The target is a DUF5776 domain-containing protein from Virgibacillus, possibly a single domain of it.

Target sequence: MIDPFLFTQLYGLNPLWTYHTADWNDKAVIVHKGEVFTVKKDKFPVGNGYMYQIKSGLYITANSSFVREFQK

Starting minibinder sequence: SPELERLFAGLNHEEQVIAAMIIYIIESYRENGRPVDRGADEREYSPRQLEILRQIKGMSLEDLRRWIEENRELFKGHPRLFRYLLREIDEAL

Folding the sequences together gives this model.
């Protein structure tokens, strides 16, 4: 269920891959530093790390070396 | 930077996290003149990555440069990344 009042955003601190599925090998596209993402699904474990699902349906790392959470 | 994007494209996620940890320190010096504690969430790191973070956290750029050279095996197969990181440190010194 998508909460219409969820305002969690992510700011890209470095270039980072997006992924088609929750799989570190399923790379989609690399995005620029400074890209902003809207969280669709909060972070969840994948292998030795964590991912978010973002609004587009793609996945990104939740690692704080790559993304910073902020609220609108 | 397009150069960093190309370098990251060739790394798996574990390697990217290590590179990002080092870059964070370099950028902290460039922006603030000193390291800034980012308050890392340890759940987001593998045991190996946490070990590395503990070693490099708070290092001077001179010590970080030396650490990278002493640990060049971490960058095995990625010589362009190795040179990039050393160059970025030299430019920040």
């Amino acid at each position: 269920m998508i909460d219409p009042f969820l305002f969690t955003q992510l700011y890209g601190l470095n270039p980072l891959w997006t992924y088609h599925t929750a799989d570190w090998n399923d790379k989609a596209v690399i995005v620029h530093k400074g890209e902003v993402f809207t969280v669709k699904k909060d972070k969840f474990p994948v292998g030795n790390g964590y991912m978010y699902q973002i609004k587009s349906g793609l996945y990104i790392t939740a690692n704080s070396s790559f993304v910073r959470e902020f609220q609108k | 930077s397009p150069e960093l994007e190309r370098l990251f494209a060739g790394l798996n996620h574990e390697e990217q996290v290590i590179a990002a940890m080092i870059i964070y320190i370099i950028e902290s010096y460039r922006e603030n003149g000193r390291p800034v504690d980012r308050g890392a969430d340890e759940r987001e790191y593998s045991p190996r990555q946490l070990e590395i973070l503990r070693q490099i956290k708070g290092m001077s750029l001179e010590d970080l440069r030396r650490w990278i050279e002493e640990n060049r095996e971490l960058f095995k197969g990625h010589p362009r990344l190795f040179r990039y990181l050393l160059r970025e440190i030299d430019e920040a010194l």

All structures and binding effects described here are computed, and none has been measured.

The Y24L+Y45F mutant shows a large increase in predicted affinity over the starting design. In the binder's second helix, Tyr24 has no stable contact, whereas Leu24 rests against the target's Leu13 and Ser65. Loop residue 45 stays against the target's Asn63 but, without its hydroxyl, loses hydrogen bonds to Ser64 and Ser65; binder Arg38 also leaves Ser65. The new leucine packing may outweigh these losses, although neither change is tested alone. This becomes the best design so far.

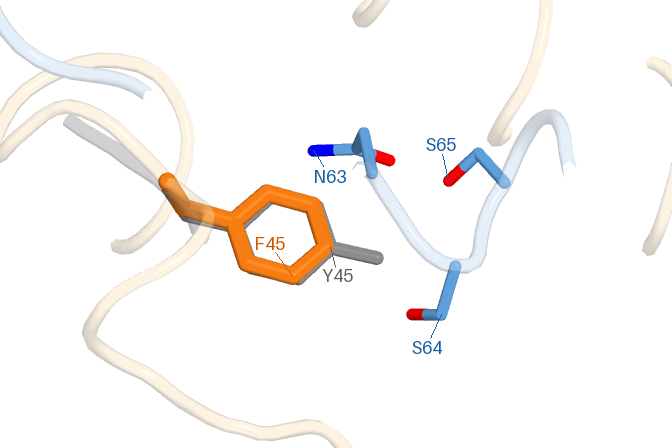
Y45F beside target Asn63, Ser64 and Ser65, with the old side chain gray, the new one orange and target residues blue. Only one of the repeated predictions is pictured each time, with dashes for its possible hydrogen bonds; the text goes by what most predictions agree on, which may be fewer bonds.

With F45S, predicted affinity decreases, and Phe45 stays. Serine trades the ring's packing against the target's Asn63 for a hydrogen bond, while binder Glu44 loses a hydrogen bond to target Ser64. A small polar group seems a poor substitute for the aromatic surface.

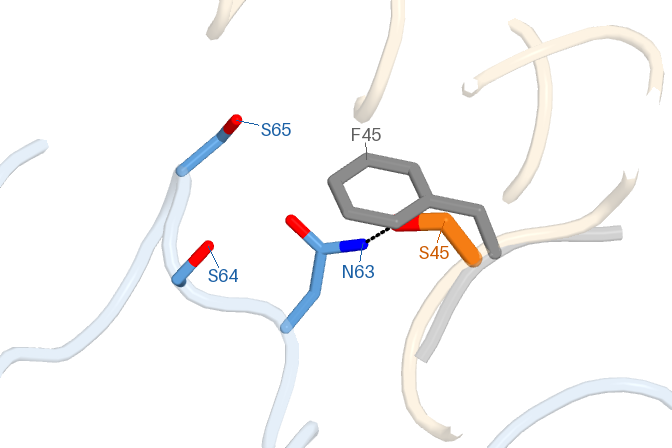
F45S with target Asn63, Ser64 and Ser65.

A9L+S46N lowers predicted affinity and is not kept. In the first helix, Leu9 presses against the target's Trp17 and Ile30, which alanine only grazes. Loop residue 46 remains at the fringe of target Asn48. The added hydrophobic contact does not explain the decrease.

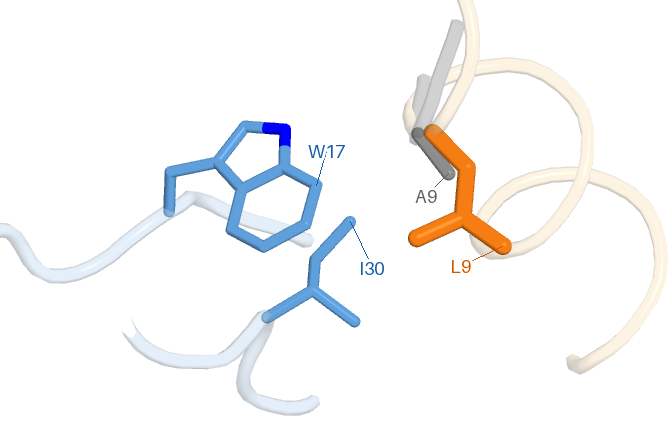
A9L with target Trp17 and Ile30.

Q16I increases predicted affinity and gives the new best design so far. Both side chains lie against the target's Phe66 from the second helix, and a nonpolar one plausibly suits that ring better than an amide. The gain comes even though binder Phe8 loses contact with target Phe66, Val17 with Asn63, and His13 its hydrogen bond to Thr61.

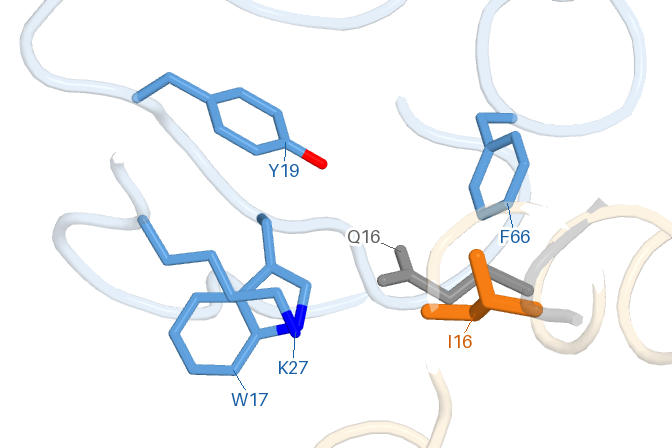
Q16I with target Trp17, Tyr19, Lys27 and Phe66.

Predicted affinity decreases sharply for E5N+L24Y+D41W, which is discarded. No reliable binding arrangement emerges, so only the earlier contacts can be described: first-helix Glu5 with the target's Pro15 and His32, Leu24 with Leu13 and Ser65, and a salt bridge from loop residue Asp41 to Lys43. Disturbing any of these could contribute.

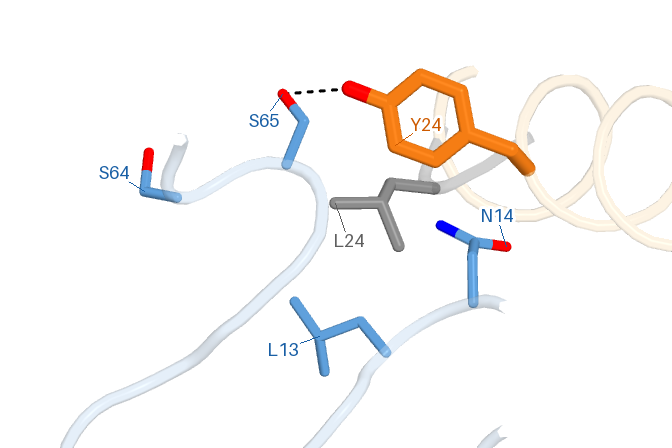
L24Y with target Leu13, Asn14, Ser64 and Ser65.

F8Y+I23L causes a large decrease in predicted affinity and is dropped. In the first helix, Phe8 lies against the target's Asn14 and Pro15; Tyr8 leaves Asn14, contacts Pro15 and Phe66, and hydrogen-bonds to the Pro15 backbone. Second-helix residue 23 only skims target Asn14 in either form. Binder Glu5 and Arg38 gain contacts with target Ile30 and Arg68, respectively. Burying a hydroxyl may be costly, but the contacts offer no clear cause.

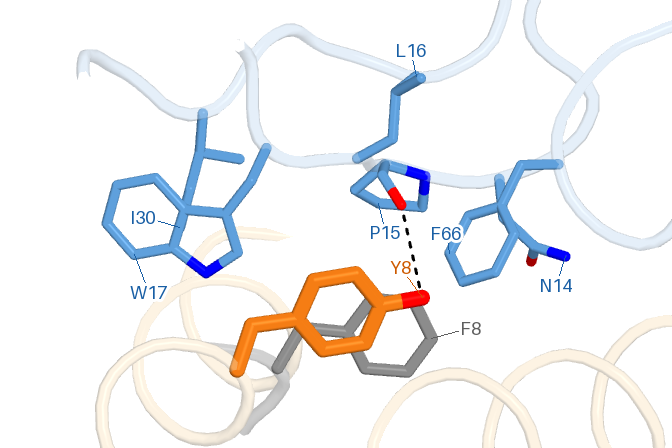
F8Y with target Asn14, Pro15, Leu16, Trp17, Ile30 and Phe66.

For I16A+F45Y+I68V, predicted affinity increases, and all three changes enter the best design so far. Ala16 still reaches the target's Phe66, and Tyr45 adds hydrogen bonds to Asn63, Ser64 and Ser65 while keeping its ring against Asn63. Residue 68, in the fourth helix, makes no lasting target contact before or after. Binder Phe8 and Val17 regain target Phe66 and Asn63, respectively, and the Ala9 backbone bonds to Trp17. A smaller residue 16 may let the helices settle closer, but its share cannot be separated from that of the other changes.

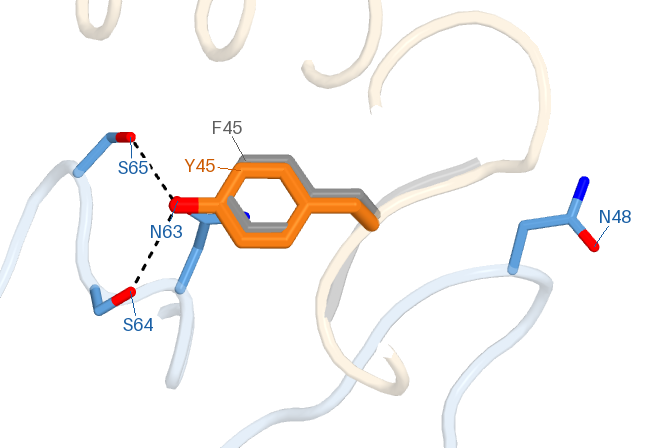
F45Y with target Asn48, Asn63, Ser64 and Ser65.

E14D leaves predicted affinity essentially unchanged, so Glu14 is retained. Shortening this second-helix side chain preserves its charge and removes only a marginal contact with the target's Asn48. Binder Tyr45 gains a hydrogen bond to the backbone of target Ser65, without evident benefit.

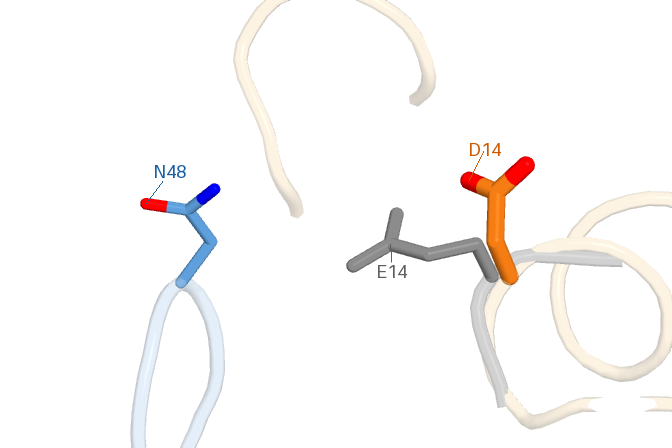
E14D with target Asn48.

E44Y decreases predicted affinity and is set aside. Loop residue Glu44 forms a salt bridge with the target's Lys43 and hydrogen bonds with Asn63 and Ser64. Tyrosine lies against Lys43, Tyr50, Ala62 and Asn63, but of those polar links it keeps only the backbone bond to Asn63. Binder Asp41 also loses its salt bridge, and Tyr45 its bond to target Asn63. Broader packing apparently cannot replace the charged network.

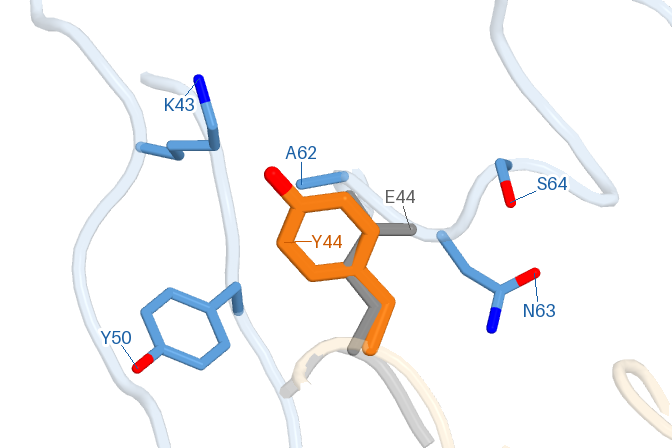
E44Y with target Lys43, Tyr50, Ala62, Asn63 and Ser64.

Predicted affinity decreases with H13M, and His13 remains. Histidine in the second helix contacts the target's Trp24; methionine also reaches Thr61 and Phe66. Although binder Tyr45 gains a bond to the target's Ser65 backbone, the backbones of binder Ala9 and Leu11 lose theirs to target Trp17 and Lys27, which may account for the cost.

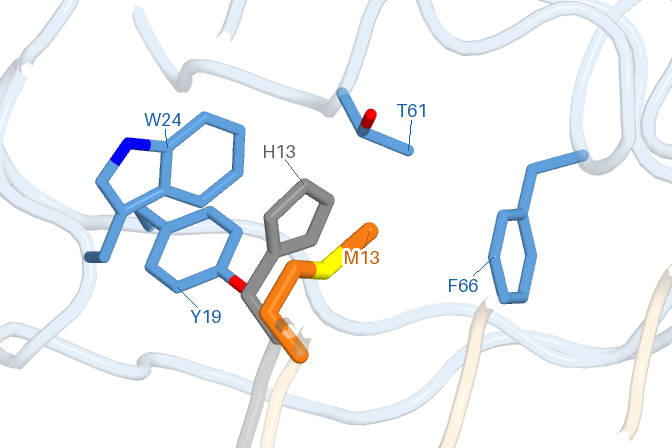
H13M with target Tyr19, Trp24, Thr61 and Phe66.

The E14F+M21F mutant shows a steep decrease in predicted affinity and is not adopted. Neither second-helix ring finds a real partner: Phe14 loses glutamate's slight contact with the target's Asn48, and Phe21, like methionine, only brushes Ser65. The binder's Ala9 backbone bond and Asp41 salt bridge disappear, as does the unfavorable proximity of its Arg43 to target Lys43. The added bulk may disturb the fit indirectly.

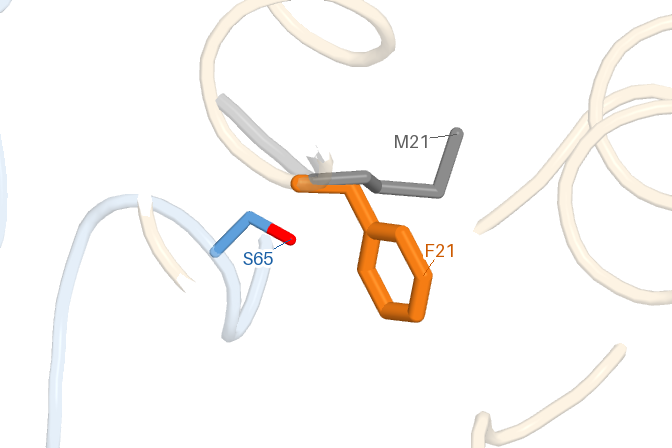
M21F with target Ser65.

E44Q+Y45T lowers predicted affinity, leaving the best design so far in place. Neutral Gln44 contacts the target's Tyr50 and bonds to the Ala62 and Asn63 backbones, but gives up Lys43 and Ser64. Thr45 loses tyrosine's hydrogen bonds and scarcely reaches target Asn48 and Asn63, and binder Asp41 loses its salt bridge. This is consistent with the loop needing both an acid and a ring.

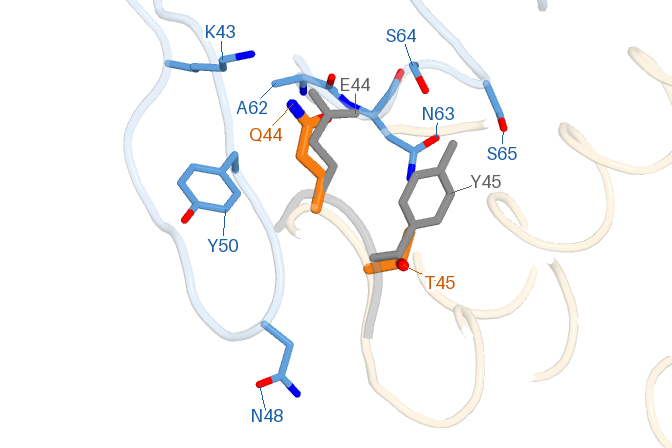
E44Q+Y45T with target Lys43, Asn48, Tyr50, Ala62, Asn63, Ser64 and Ser65.

V17D greatly decreases predicted affinity and is rejected. Val17 sits in the second helix against the target's Asn63, and with aspartate the complex cannot be modelled reliably. A likely reason is that aspartate is costly to bury and supports a helix poorly.

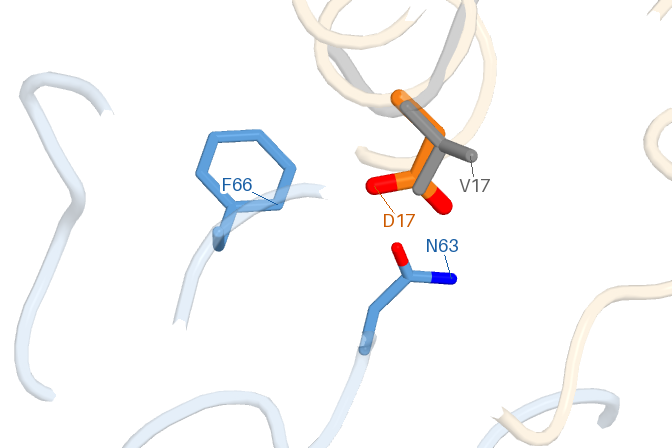
V17D, laid onto the earlier design's pose, with target Asn63 and Phe66.

With A9V+I23K, predicted affinity decreases, and neither change is kept. Val9 adds contact with the target's Ile30 but loses alanine's backbone bond to Trp17, while Lys23 remains peripheral to target Asn14. Together with the Leu9 mutant, this suggests that position 9 prefers a small residue, though both results involve a second change.

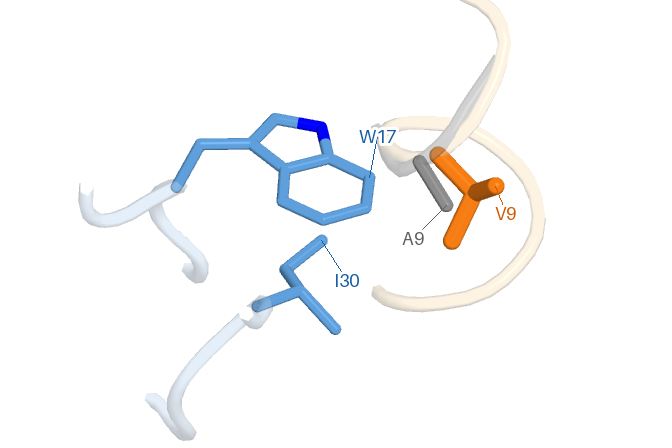
A9V with target Trp17 and Ile30.

A large decrease in predicted affinity follows E5G+E14Q+E27K, which is not carried forward. Gly5 loses glutamate's packing on the target's Pro15 and His32 and its hydrogen bond to His32. In the second helix, Lys27 replaces a salt bridge to target Lys33 with neighboring positive charges, while Gln14 stays marginal to Asn48. The binder's Ala9 backbone bond is also lost. The changes at positions 5 and 27 are the more plausible causes.

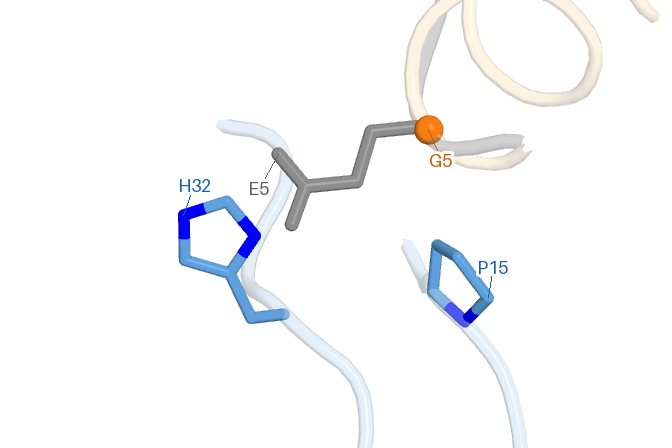
E5G with target Pro15 and His32.

L4M has no appreciable effect on predicted affinity, and Leu4 stays. Methionine keeps the first helix's contact with the target's Pro15 and adds Asn14, suggesting that either hydrophobic side chain serves here.

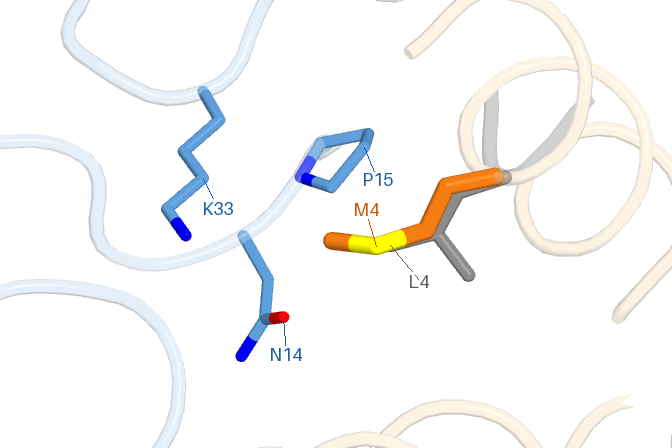
L4M with target Asn14, Pro15 and Lys33.

E5D+V17P decreases predicted affinity markedly and is discarded. The shorter Asp5 retains the target's Pro15 but no longer reaches His32. Pro17 exchanges valine's packing on target Asn63 for glancing contacts with Asn63, Ser65 and Phe66. Proline lacks an amide hydrogen and may also distort the second helix.

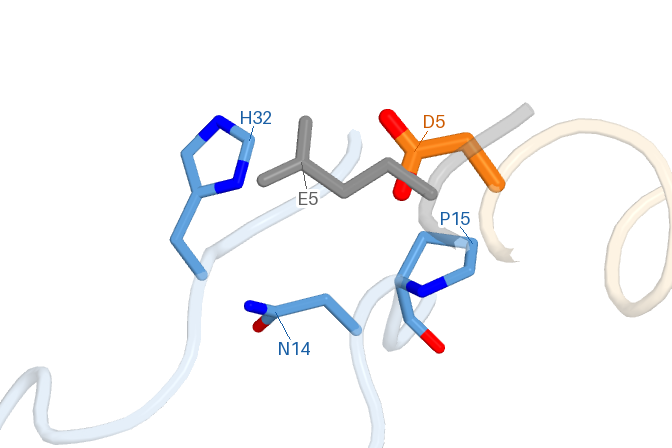
E5D with target Asn14, Pro15 and His32.

For F8L+A20L+A40V, predicted affinity decreases substantially, and the changes are dropped. The mutant has no dependable modelled arrangement. It removes the binder ring lying against the target's Asn14, Pro15 and Phe66, enlarges second-helix Ala20 where it meets Ser65 and Phe66, and enlarges loop residue Ala40 near Ser64. Lost packing and crowding are both possible explanations.

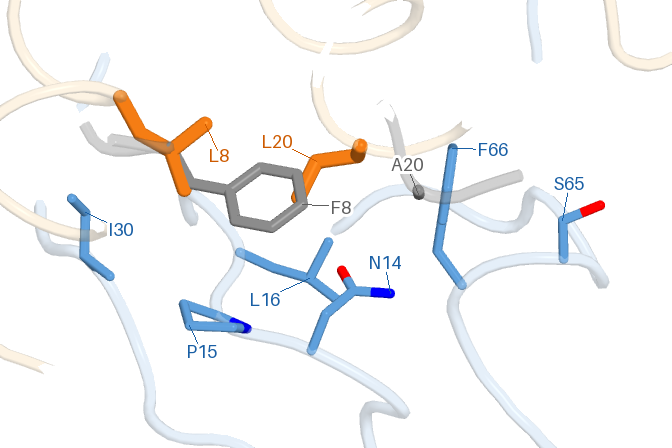
F8L+A20L with target Asn14, Pro15, Leu16, Ile30, Ser65 and Phe66.

The best design overall is the I16A+F45Y+I68V mutant, which differs from the start by Q16A+Y24L+I68V, with Tyr45 restored. Its interface is modelled with confidence, and its predicted affinity is much higher than the starting design's.

Final sequence: SPELERLFAGLNHEEAVIAAMIILIIESYRENGRPVDRGADEREYSPRQLEILRQIKGMSLEDLRRWVEENRELFKGHPRLFRYLLREIDEAL

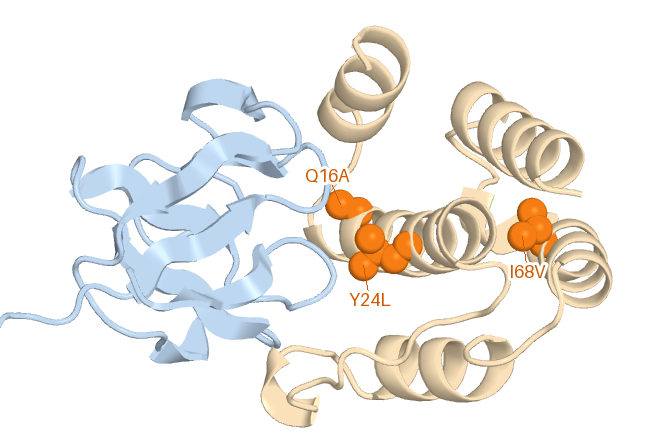
The final complex, with the target pale blue, the binder pale orange and side chains that differ from the start as orange spheres.

The predictions favor a binder with close nonpolar packing around the target's Pro15 and Phe66. On the binder, this means phenylalanine at 8, leucine or methionine at 4, a nonpolar residue at 16, valine at 17 and probably alanine at 9 and 20. Binder Leu24 covers target Leu13 and Ser65, and His13 meets Trp24. Among the polar contacts, the predictions favor binder Glu5 toward target His32, Glu27 toward Lys33, and Asp41 and Glu44 toward Lys43, with an aromatic residue at 45, tyrosine in the best design, beside target Asn63 to Ser65. The support is most direct at binder positions 13, 16, 17, 44 and 45, where single changes alter predicted affinity. The predictions disfavor aspartate or proline at 17, small residues at 45, removal of the acids that pair with target lysines, and extra bulk that gains contact at the expense of hydrogen bonds.